This site asks a binder to cover hydrophobic side chains on a helix and the neighbouring strands while also satisfying the aspartates, serines and backbone groups scattered among them. Burying the first kind is favorable, but burying the second without a partner is costly. The target is a nuclear transport factor 2 family protein from an unclassified Arenibacter, and the binder is a nanobody. Every structure and effect here comes from a computed prediction of the interface, not from measurement.

Target sequence: MKSRVDAFHMADTTLNSDGVVDLLWPEFIMLADGNYIAYDNVREGTKAFMASLESFDSEWKNVRIIPIGNNHAISSFIFTDSLVAKDGTISQSQGPNTFVWEKRDGIWKVIYGDVDHYPME

Starting nanobody: QVQLVESGGGSVQAGGSLRLSCVASGDTDNIVVMGWFRQAPGKEREGVAALNVFFGSTYYADSVKGRFTVSLDNAKNTVYLQMNSLKPEDTALYYCAASTPYGFGRLRQEQYVYWGQGTQVTVSA

Here is the predicted structure of the unmutated complex.
Amino acid sequence: MKSRVDAFHMADTTLNSDGVVDLLWPEFIMLADGNYIAYDNVREGTKAFMASLESFDSEWKNVRIIPIGNNHAISSFIFTDSLVAKDGTISQSQGPNTFVWEKRDGIWKVIYGDVDHYPME
Amino acid sequence: QVQLVESGGGSVQAGGSLRLSCVASGDTDNIVVMGWFRQAPGKEREGVAALNVFFGSTYYADSVKGRFTVSLDNAKNTVYLQMNSLKPEDTALYYCAASTPYGFGRLRQEQYVYWGQGTQVTVSA
């Protein structure tokens, strides 16, 4: 389970949009800054967004993994992101992230995410 | 540098419809959110609707939910605000706004860097 959380972090920070999408079940729904985003929009949006970036630096603190029976788990953390767009624009944010993971045929992927972005202090 | 130019404002009777347009030009590659704000005389400017360009998520003020629809034409760098079932309290100067990468978008004006001049919408009883 921890290795799958680490794989998600690696996919983000290496701008591996296929790696991110491969960690999601097709039923995935993301609540992002107060709005629900369905799997197809997350898939296409992640590819387009990462293609606009030069770099994606992210630090995850207070990582917690809570098992819920044999086939589900919750992961949570506080992220600090620094993004550099290909046009040189710099964007920084911080906030909480929660994923709900489900195991199917021995494979862990995310079925639900909740993320909020706040300014850096 | 991004320029935003609104159009489509005008006068209508209550219950009518208007469609606002905002054309973005200049360095638009990293615009993440495009949105609409409005300011009625004697009131603070408030968020109306917003759309995330990459993920397609939308945000609406409670006062316009079900009546207004924000949409995007990426090919024309144009965001629209379809306003149906208009009420006299919708009378305001409507501004187009855009932000750079910071979150997925909300109706908070401090998140927006670029602003248009505004287009007037007047709804008579």

Numbering is sequential along each chain and follows no antibody scheme. Mutations are always in the binder, and each step is made from the current lead, the best design so far, and compared with it.

## Step 1: Y59->P

Y59 in CDR2 hydrogen-bonds to the backbone of target A32 and D33 and rests against target N35. The predicted binding call for Y59->P is a gain, and this becomes the current lead. Proline gives up those hydrogen bonds but stays against N35, which gains a backbone hydrogen bond from binder G105. Removing the bulky ring may let CDR3 settle closer.

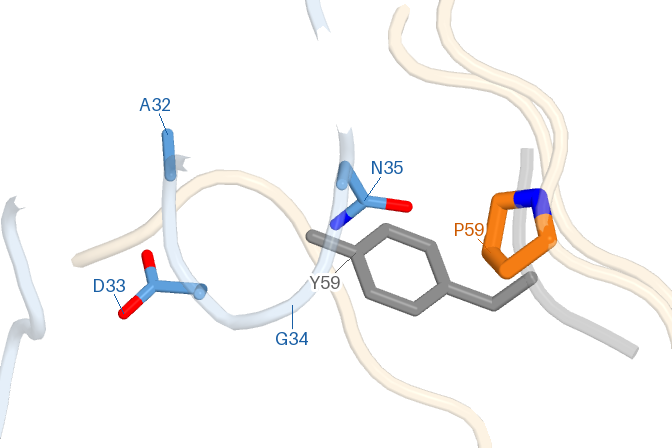
Y59->P beside target A32, D33 and N35, with the old side chain gray, the new one orange and the target residues blue. Dashes in these pictures mark polar contacts in a single prediction; the text follows the consensus of the predictions, so the two can differ.

## Step 2: P101->L

P101 in CDR3 only grazes target S91. Binding-wise, the P101->L variant is predicted to be severely impaired. It has no reliable placement on the target, so contacts cannot explain the loss. Proline's rigidity may matter in this version of the loop.

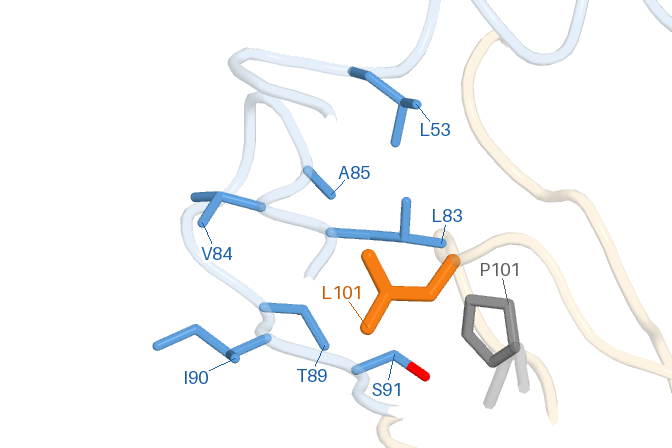
P101->L near target L83, T89, I90 and S91.

## Step 3: P101->H

The same proline, at the edge of target S91, becomes histidine. With P101->H, the binder is expected to hold the target far less firmly. Again no dependable pose emerges. A polar ring fares like leucine, which suggests that lost rigidity or added bulk is the trouble in this background.

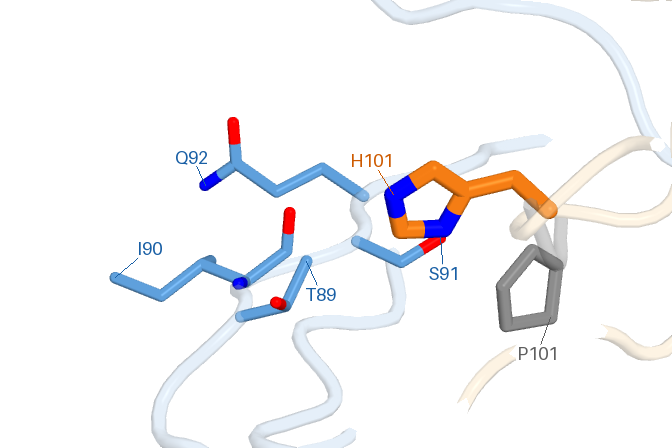
P101->H overlaid on the lead's pose, near target T89, I90, S91 and Q92.

## Step 4: F55->Y and S57->F

In CDR2, F55 nestles among target I37, V42, G45, T46 and F49, while S57 lies against target N35. The computed call for the pair is a large loss, with no trustworthy pose. A hydroxyl in a mostly nonpolar patch could be costly, as could a ring where serine fits, but the two effects are not separated.

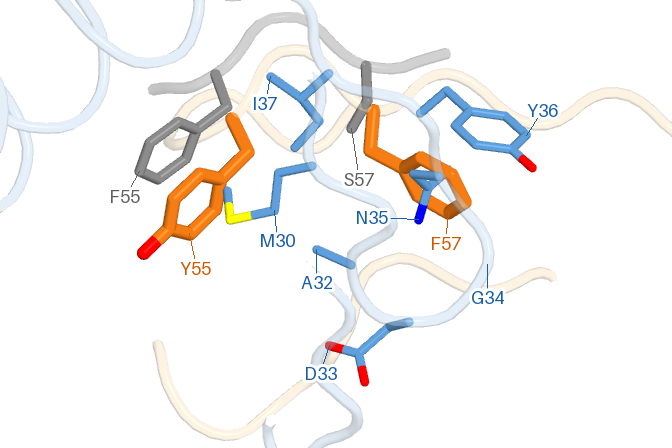
F55->Y and S57->F overlaid on the lead's pose, near target M30, N35 and I37.

## Step 5: F54->L, P59->E and Y102->R

F54 covers target A48, F49 and S52, P59 meets target N35, and Y102 leans on target S93. Predicted binding for this variant is badly impaired, and its placement is uncertain. Less aromatic surface on the helix or a new acid near target D33 might be responsible, though no single mutation can be blamed.

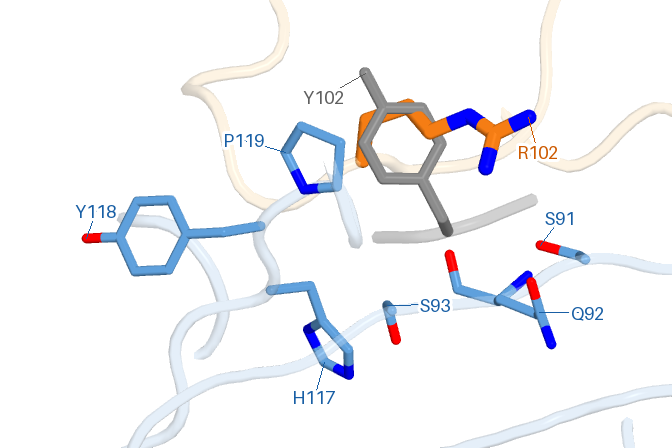
Y102->R overlaid on the lead's pose, near target S91, S93, H117 and P119.

## Step 6: V32->I, P59->G and P101->F

Binder V32 brushes target F49, P59 sits against target N35, and P101 skims target S91. With these mutations, the modelled hold on the target is much weaker. There is no convincing pose to inspect, but replacing both prolines may loosen CDR2 and CDR3 together.

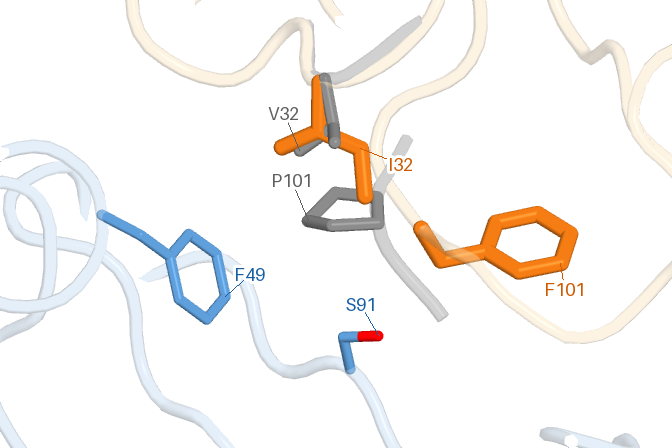
P101->F and V32->I near target F49 and S91.

## Step 7: G56->L and T100->K

Neither G56 in CDR2 nor T100 in CDR3 touches the target consistently. The predicted call is a gain, and both mutations join the current lead. L56 just reaches target N41 and K100 just reaches target T89, while P59 eases away from target N35. Such light contacts explain little. Lysine may suit the acidic surroundings, but neither mutation is tested alone.

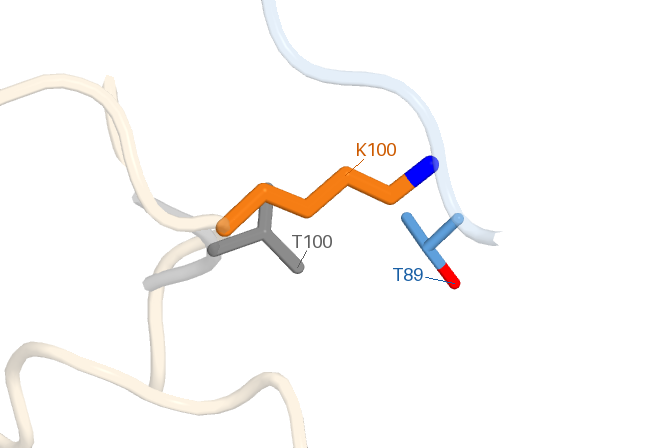
T100->K beside target T89.

## Step 8: N30->S and P101->L

N30 in CDR1 contacts target D87 and T89, hydrogen-bonding to the latter. P101 now lies against target S91 and makes a backbone hydrogen bond to it. Binding-wise, this variant is computed to be heavily impaired. No reliable pose is found, and disturbing neighbouring attachment points together is one possible cause.

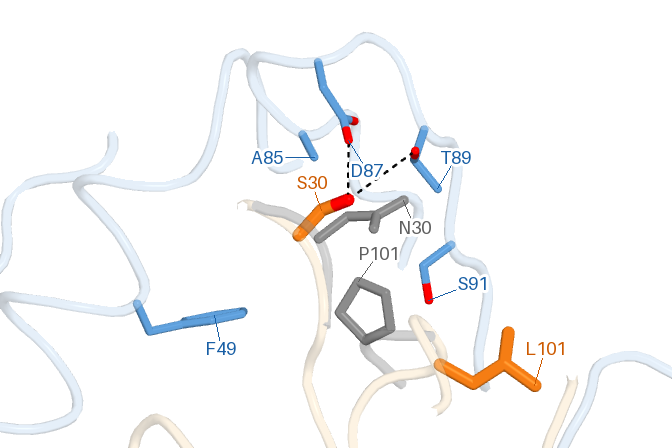
N30->S and P101->L near target F49, D87, T89 and S91.

## Step 9: P101->L

Here P101, with its packing and backbone bond to target S91, is replaced alone in the lead carrying L56 and K100. With P101->L, the binder is predicted to hold the target less firmly. Leucine only grazes S91, and new hydrogen bonds from the Y102 backbone to target S91 and from R106 to the backbone of target H117 apparently do not compensate. The loss is milder than in step 8, suggesting that N30->S adds a cost there.

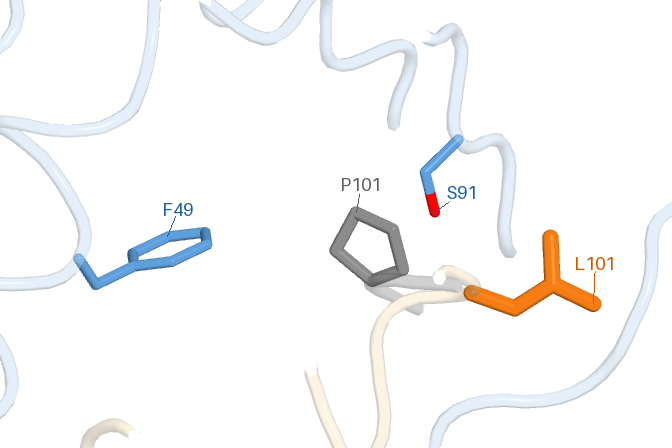
P101->L beside target F49 and S91.

## Step 10: G105->V

G105 in CDR3 makes a backbone hydrogen bond to target N35. The modelled call for G105->V is a large loss. Valine lacks that bond and only brushes target D33. Binder F104 also loses its contact with target M30 and its backbone bond to D33, and R106 loses its salt bridge to target D116. Glycine probably permits a backbone shape that positions both neighbours.

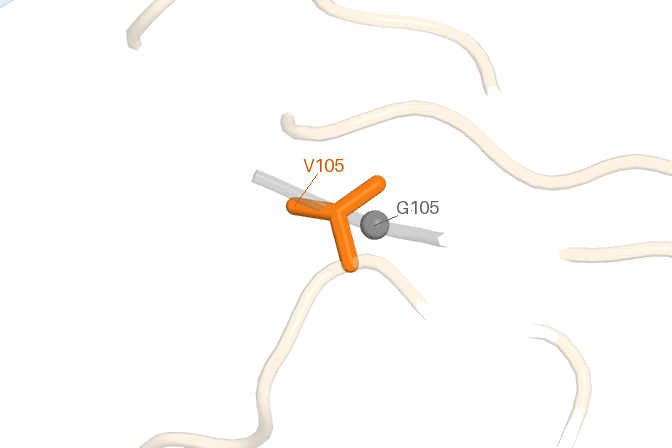
G105->V, with no target residue close enough to be drawn.

## Step 11: P101->L and G105->E

P101 and G105 make backbone hydrogen bonds to target S91 and N35, respectively. Predicted binding for the double mutant is strongly impaired. The nanobody shifts, both bonds disappear, and E105 merely skims target P119. F55 leaves target V42, and F104 leaves target M30 and A32. This fits a need for glycine at 105, although P101->L carries its own cost.

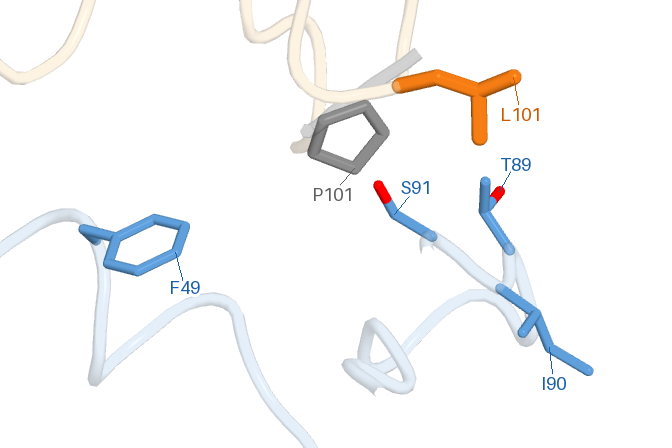
P101->L near target F49, T89, I90 and S91.

## Step 12: P59->Y and G105->E

P59, lightly touching target N35, reverts to tyrosine, and G105, bonded to the same residue, becomes glutamate. With this pair, the expected hold is far weaker. The pose shifts, leaving Y59 against N35 and E105 without a steady partner. F104 loses target M30 and A32, along with its backbone bond to target D33. Every replacement of G105 has now pulled F104 off M30, which points to a shared cause.

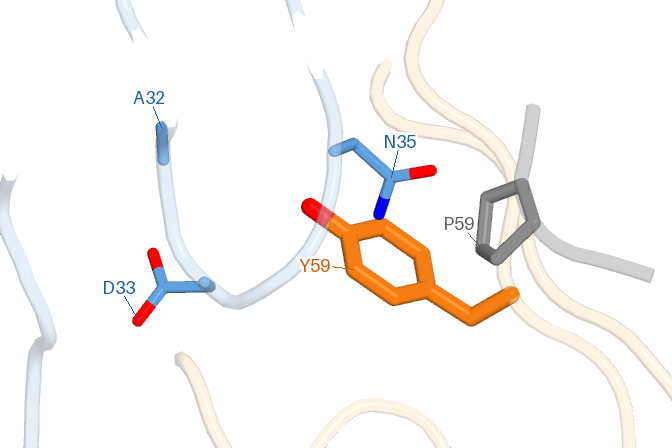
P59->Y beside target A32, D33 and N35.

## Step 13: N30->S, P101->L and Y102->R

N30 engages target D87 and T89, P101 bonds to target S91, and Y102 rests on target S93 and P119. Binding-wise, this variant is predicted to be improved, and all three mutations enter the current lead.

R102 forms a salt bridge with target D81, lies along target F49 and H117, and hydrogen-bonds to H117 and, through its backbone, to S91. S30 hydrogen-bonds to D87 and T89, while L101 only grazes target I90 and S91.

This variant differs from that of step 8 only by Y102->R, so arginine accounts for the turnaround in this background. Its long chain can plausibly cross the aromatic surface and deliver a charge to the acid. It does not rescue the combination in step 5, so its benefit seems to depend on the surrounding sequence.

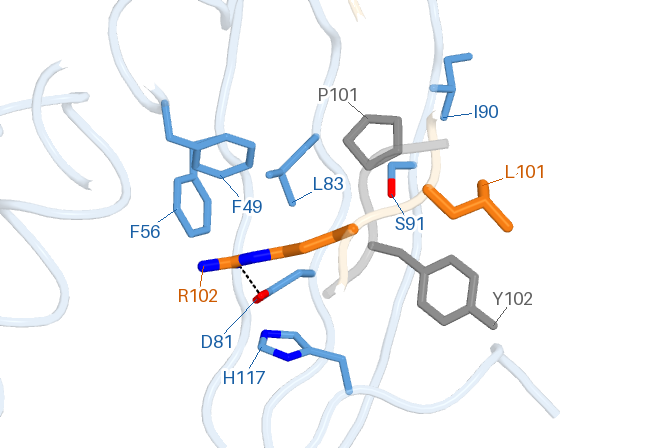
Y102->R and P101->L among target F49, D81, I90, S91 and H117.

## Step 14: F104->Y and R106->Y

F104 sits among target M30, A32, D33, I37 and H117, with backbone bonds to target D33 and N35. R106 forms salt bridges with target D33 and D116. The computed call is essentially no change, so the current lead stays.

Y104 lies against D33 and target Y118, while Y106 hardly reaches D33. Elsewhere, F55 picks up target I37 and R102 adds target L83 and S93. These gains may offset the lost salt bridges and backbone bonds.

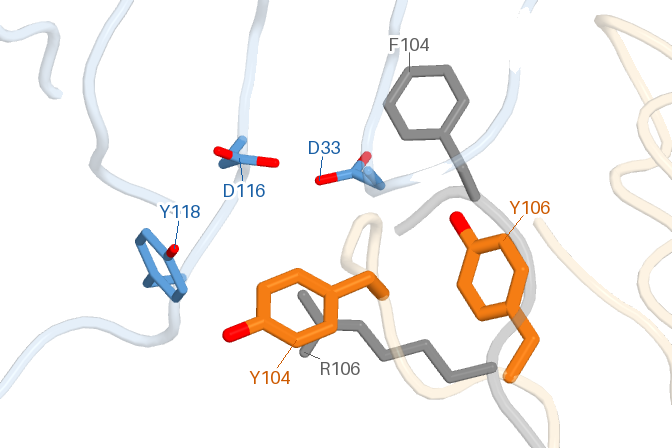
F104->Y and R106->Y near target D33, D116 and Y118, with the old binder overlaid on the new pose.

## Step 15: L101->P and R106->L

L101 lightly touches target I90 and S91, and R106 pairs with target D33 and D116. With both replaced, the binder is predicted to hold on far less firmly, and no dependable pose remains. Leucine offers those acids neither a charge nor a polar side chain, and proline may no longer suit a loop containing R102. Lost charge alone is an incomplete explanation, since step 14 tolerates it.

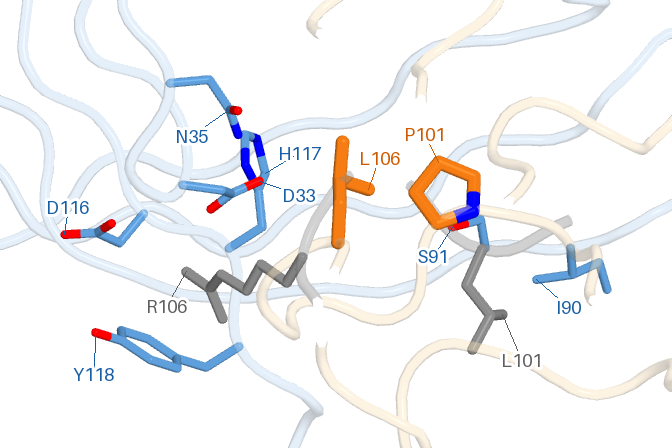
L101->P and R106->L overlaid on the lead's pose, near target D33, I90, S91 and D116.

## Step 16: F55->H

F55 covers V42, G45, T46 and F49 on the target helix. Modelled binding for F55->H is severely impaired, with no credible placement. Histidine keeps a ring but is smaller and more polar, so this patch probably favors a large nonpolar face. That also fits the tyrosine variant in step 4.

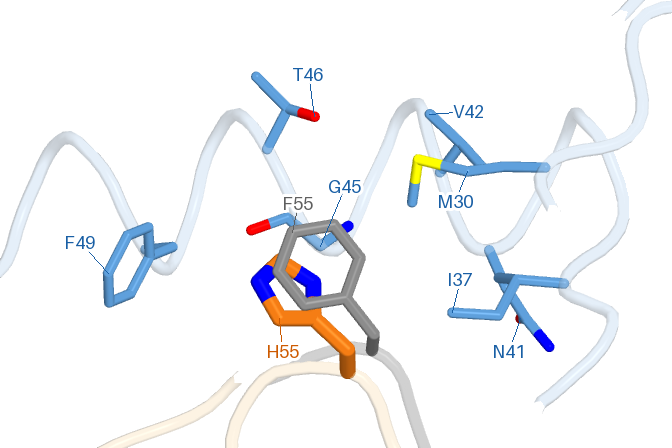
F55->H overlaid on the lead's pose, near target V42, G45, T46 and F49.

## Step 17: S30->V

Binder S30 hydrogen-bonds to target D87 and T89. The predicted call for S30->V is a loss. Valine still touches D87 but makes neither bond, binder D27 comes close to the like-charged D87, and G105 loses its bond to target N35. The missing hydroxyl and the charge repulsion are both plausible contributors.

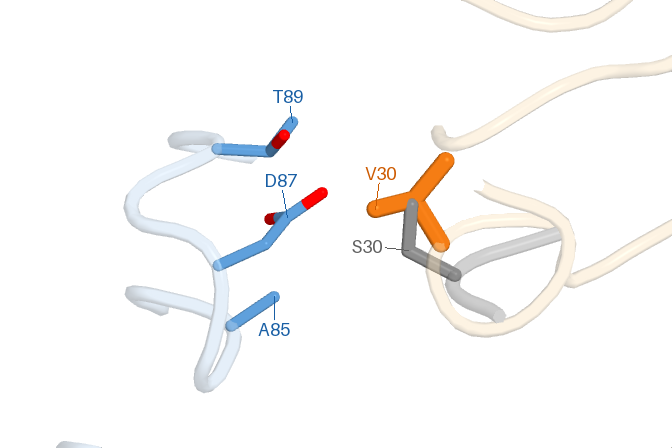
S30->V beside target A85, D87 and T89.

## Step 18: F54->S

F54 lies across A48, F49 and S52 on the target helix. With F54->S, the binder is expected to hold the target much less firmly. Its position becomes uncertain, most likely because serine is too small and polar to cover that surface.

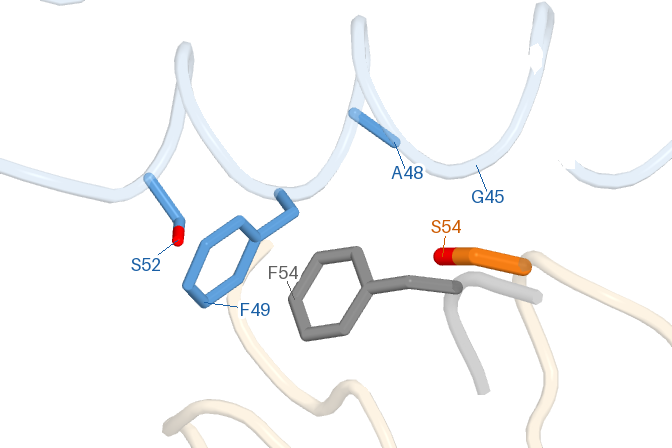
F54->S near target G45, A48, F49 and S52.

## The resulting design

The overall best is the design from step 13, carrying N30->S, G56->L, Y59->P, T100->K, P101->L and Y102->R. Its predicted binding is far better than that of the start, although the modelled interface is only moderately confident.

Final sequence: QVQLVESGGGSVQAGGSLRLSCVASGDTDSIVVMGWFRQAPGKEREGVAALNVFFLSTPYADSVKGRFTVSLDNAKNTVYLQMNSLKPEDTALYYCAASKLRGFGRLRQEQYVYWGQGTQVTVSA

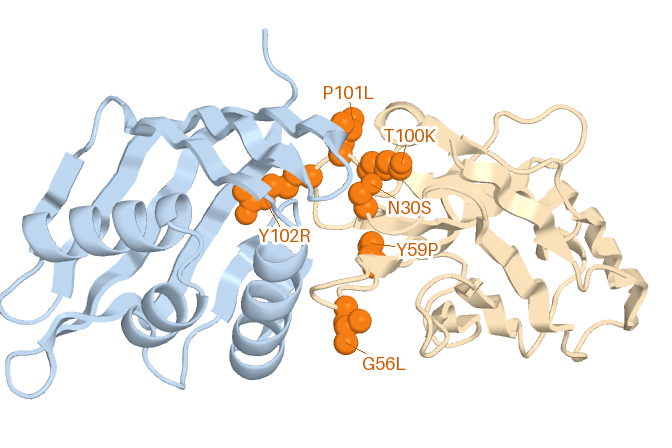
The whole final complex, with the target pale blue, the binder pale orange and the side chains that differ from the start as orange spheres.

## What this target wants

The predictions favor a hydrophobic grip on the target helix, supplied by phenylalanines at binder positions 54 and 55. They also favor partners for the target's acids: binder R102 with D81, K100 with D87, and R106 with D33 and D116. Of these, R102 has the clearest support, alongside S30 and L101.

Binder F104 covers the patch around target M30 and A32, apparently helped by glycine at 105, although tyrosines at 104 and 106 together do about as well. Binder position 30 favors a small hydrogen-bonding side chain, and position 59 favors proline over tyrosine.

The predictions argue against smaller, more polar residues at 54 or 55, valine at 30, and replacing G105. Position 101 depends on context: every replacement of its proline loses ground while 102 is tyrosine, yet leucine is part of the best design beside R102, so those positions are best varied together.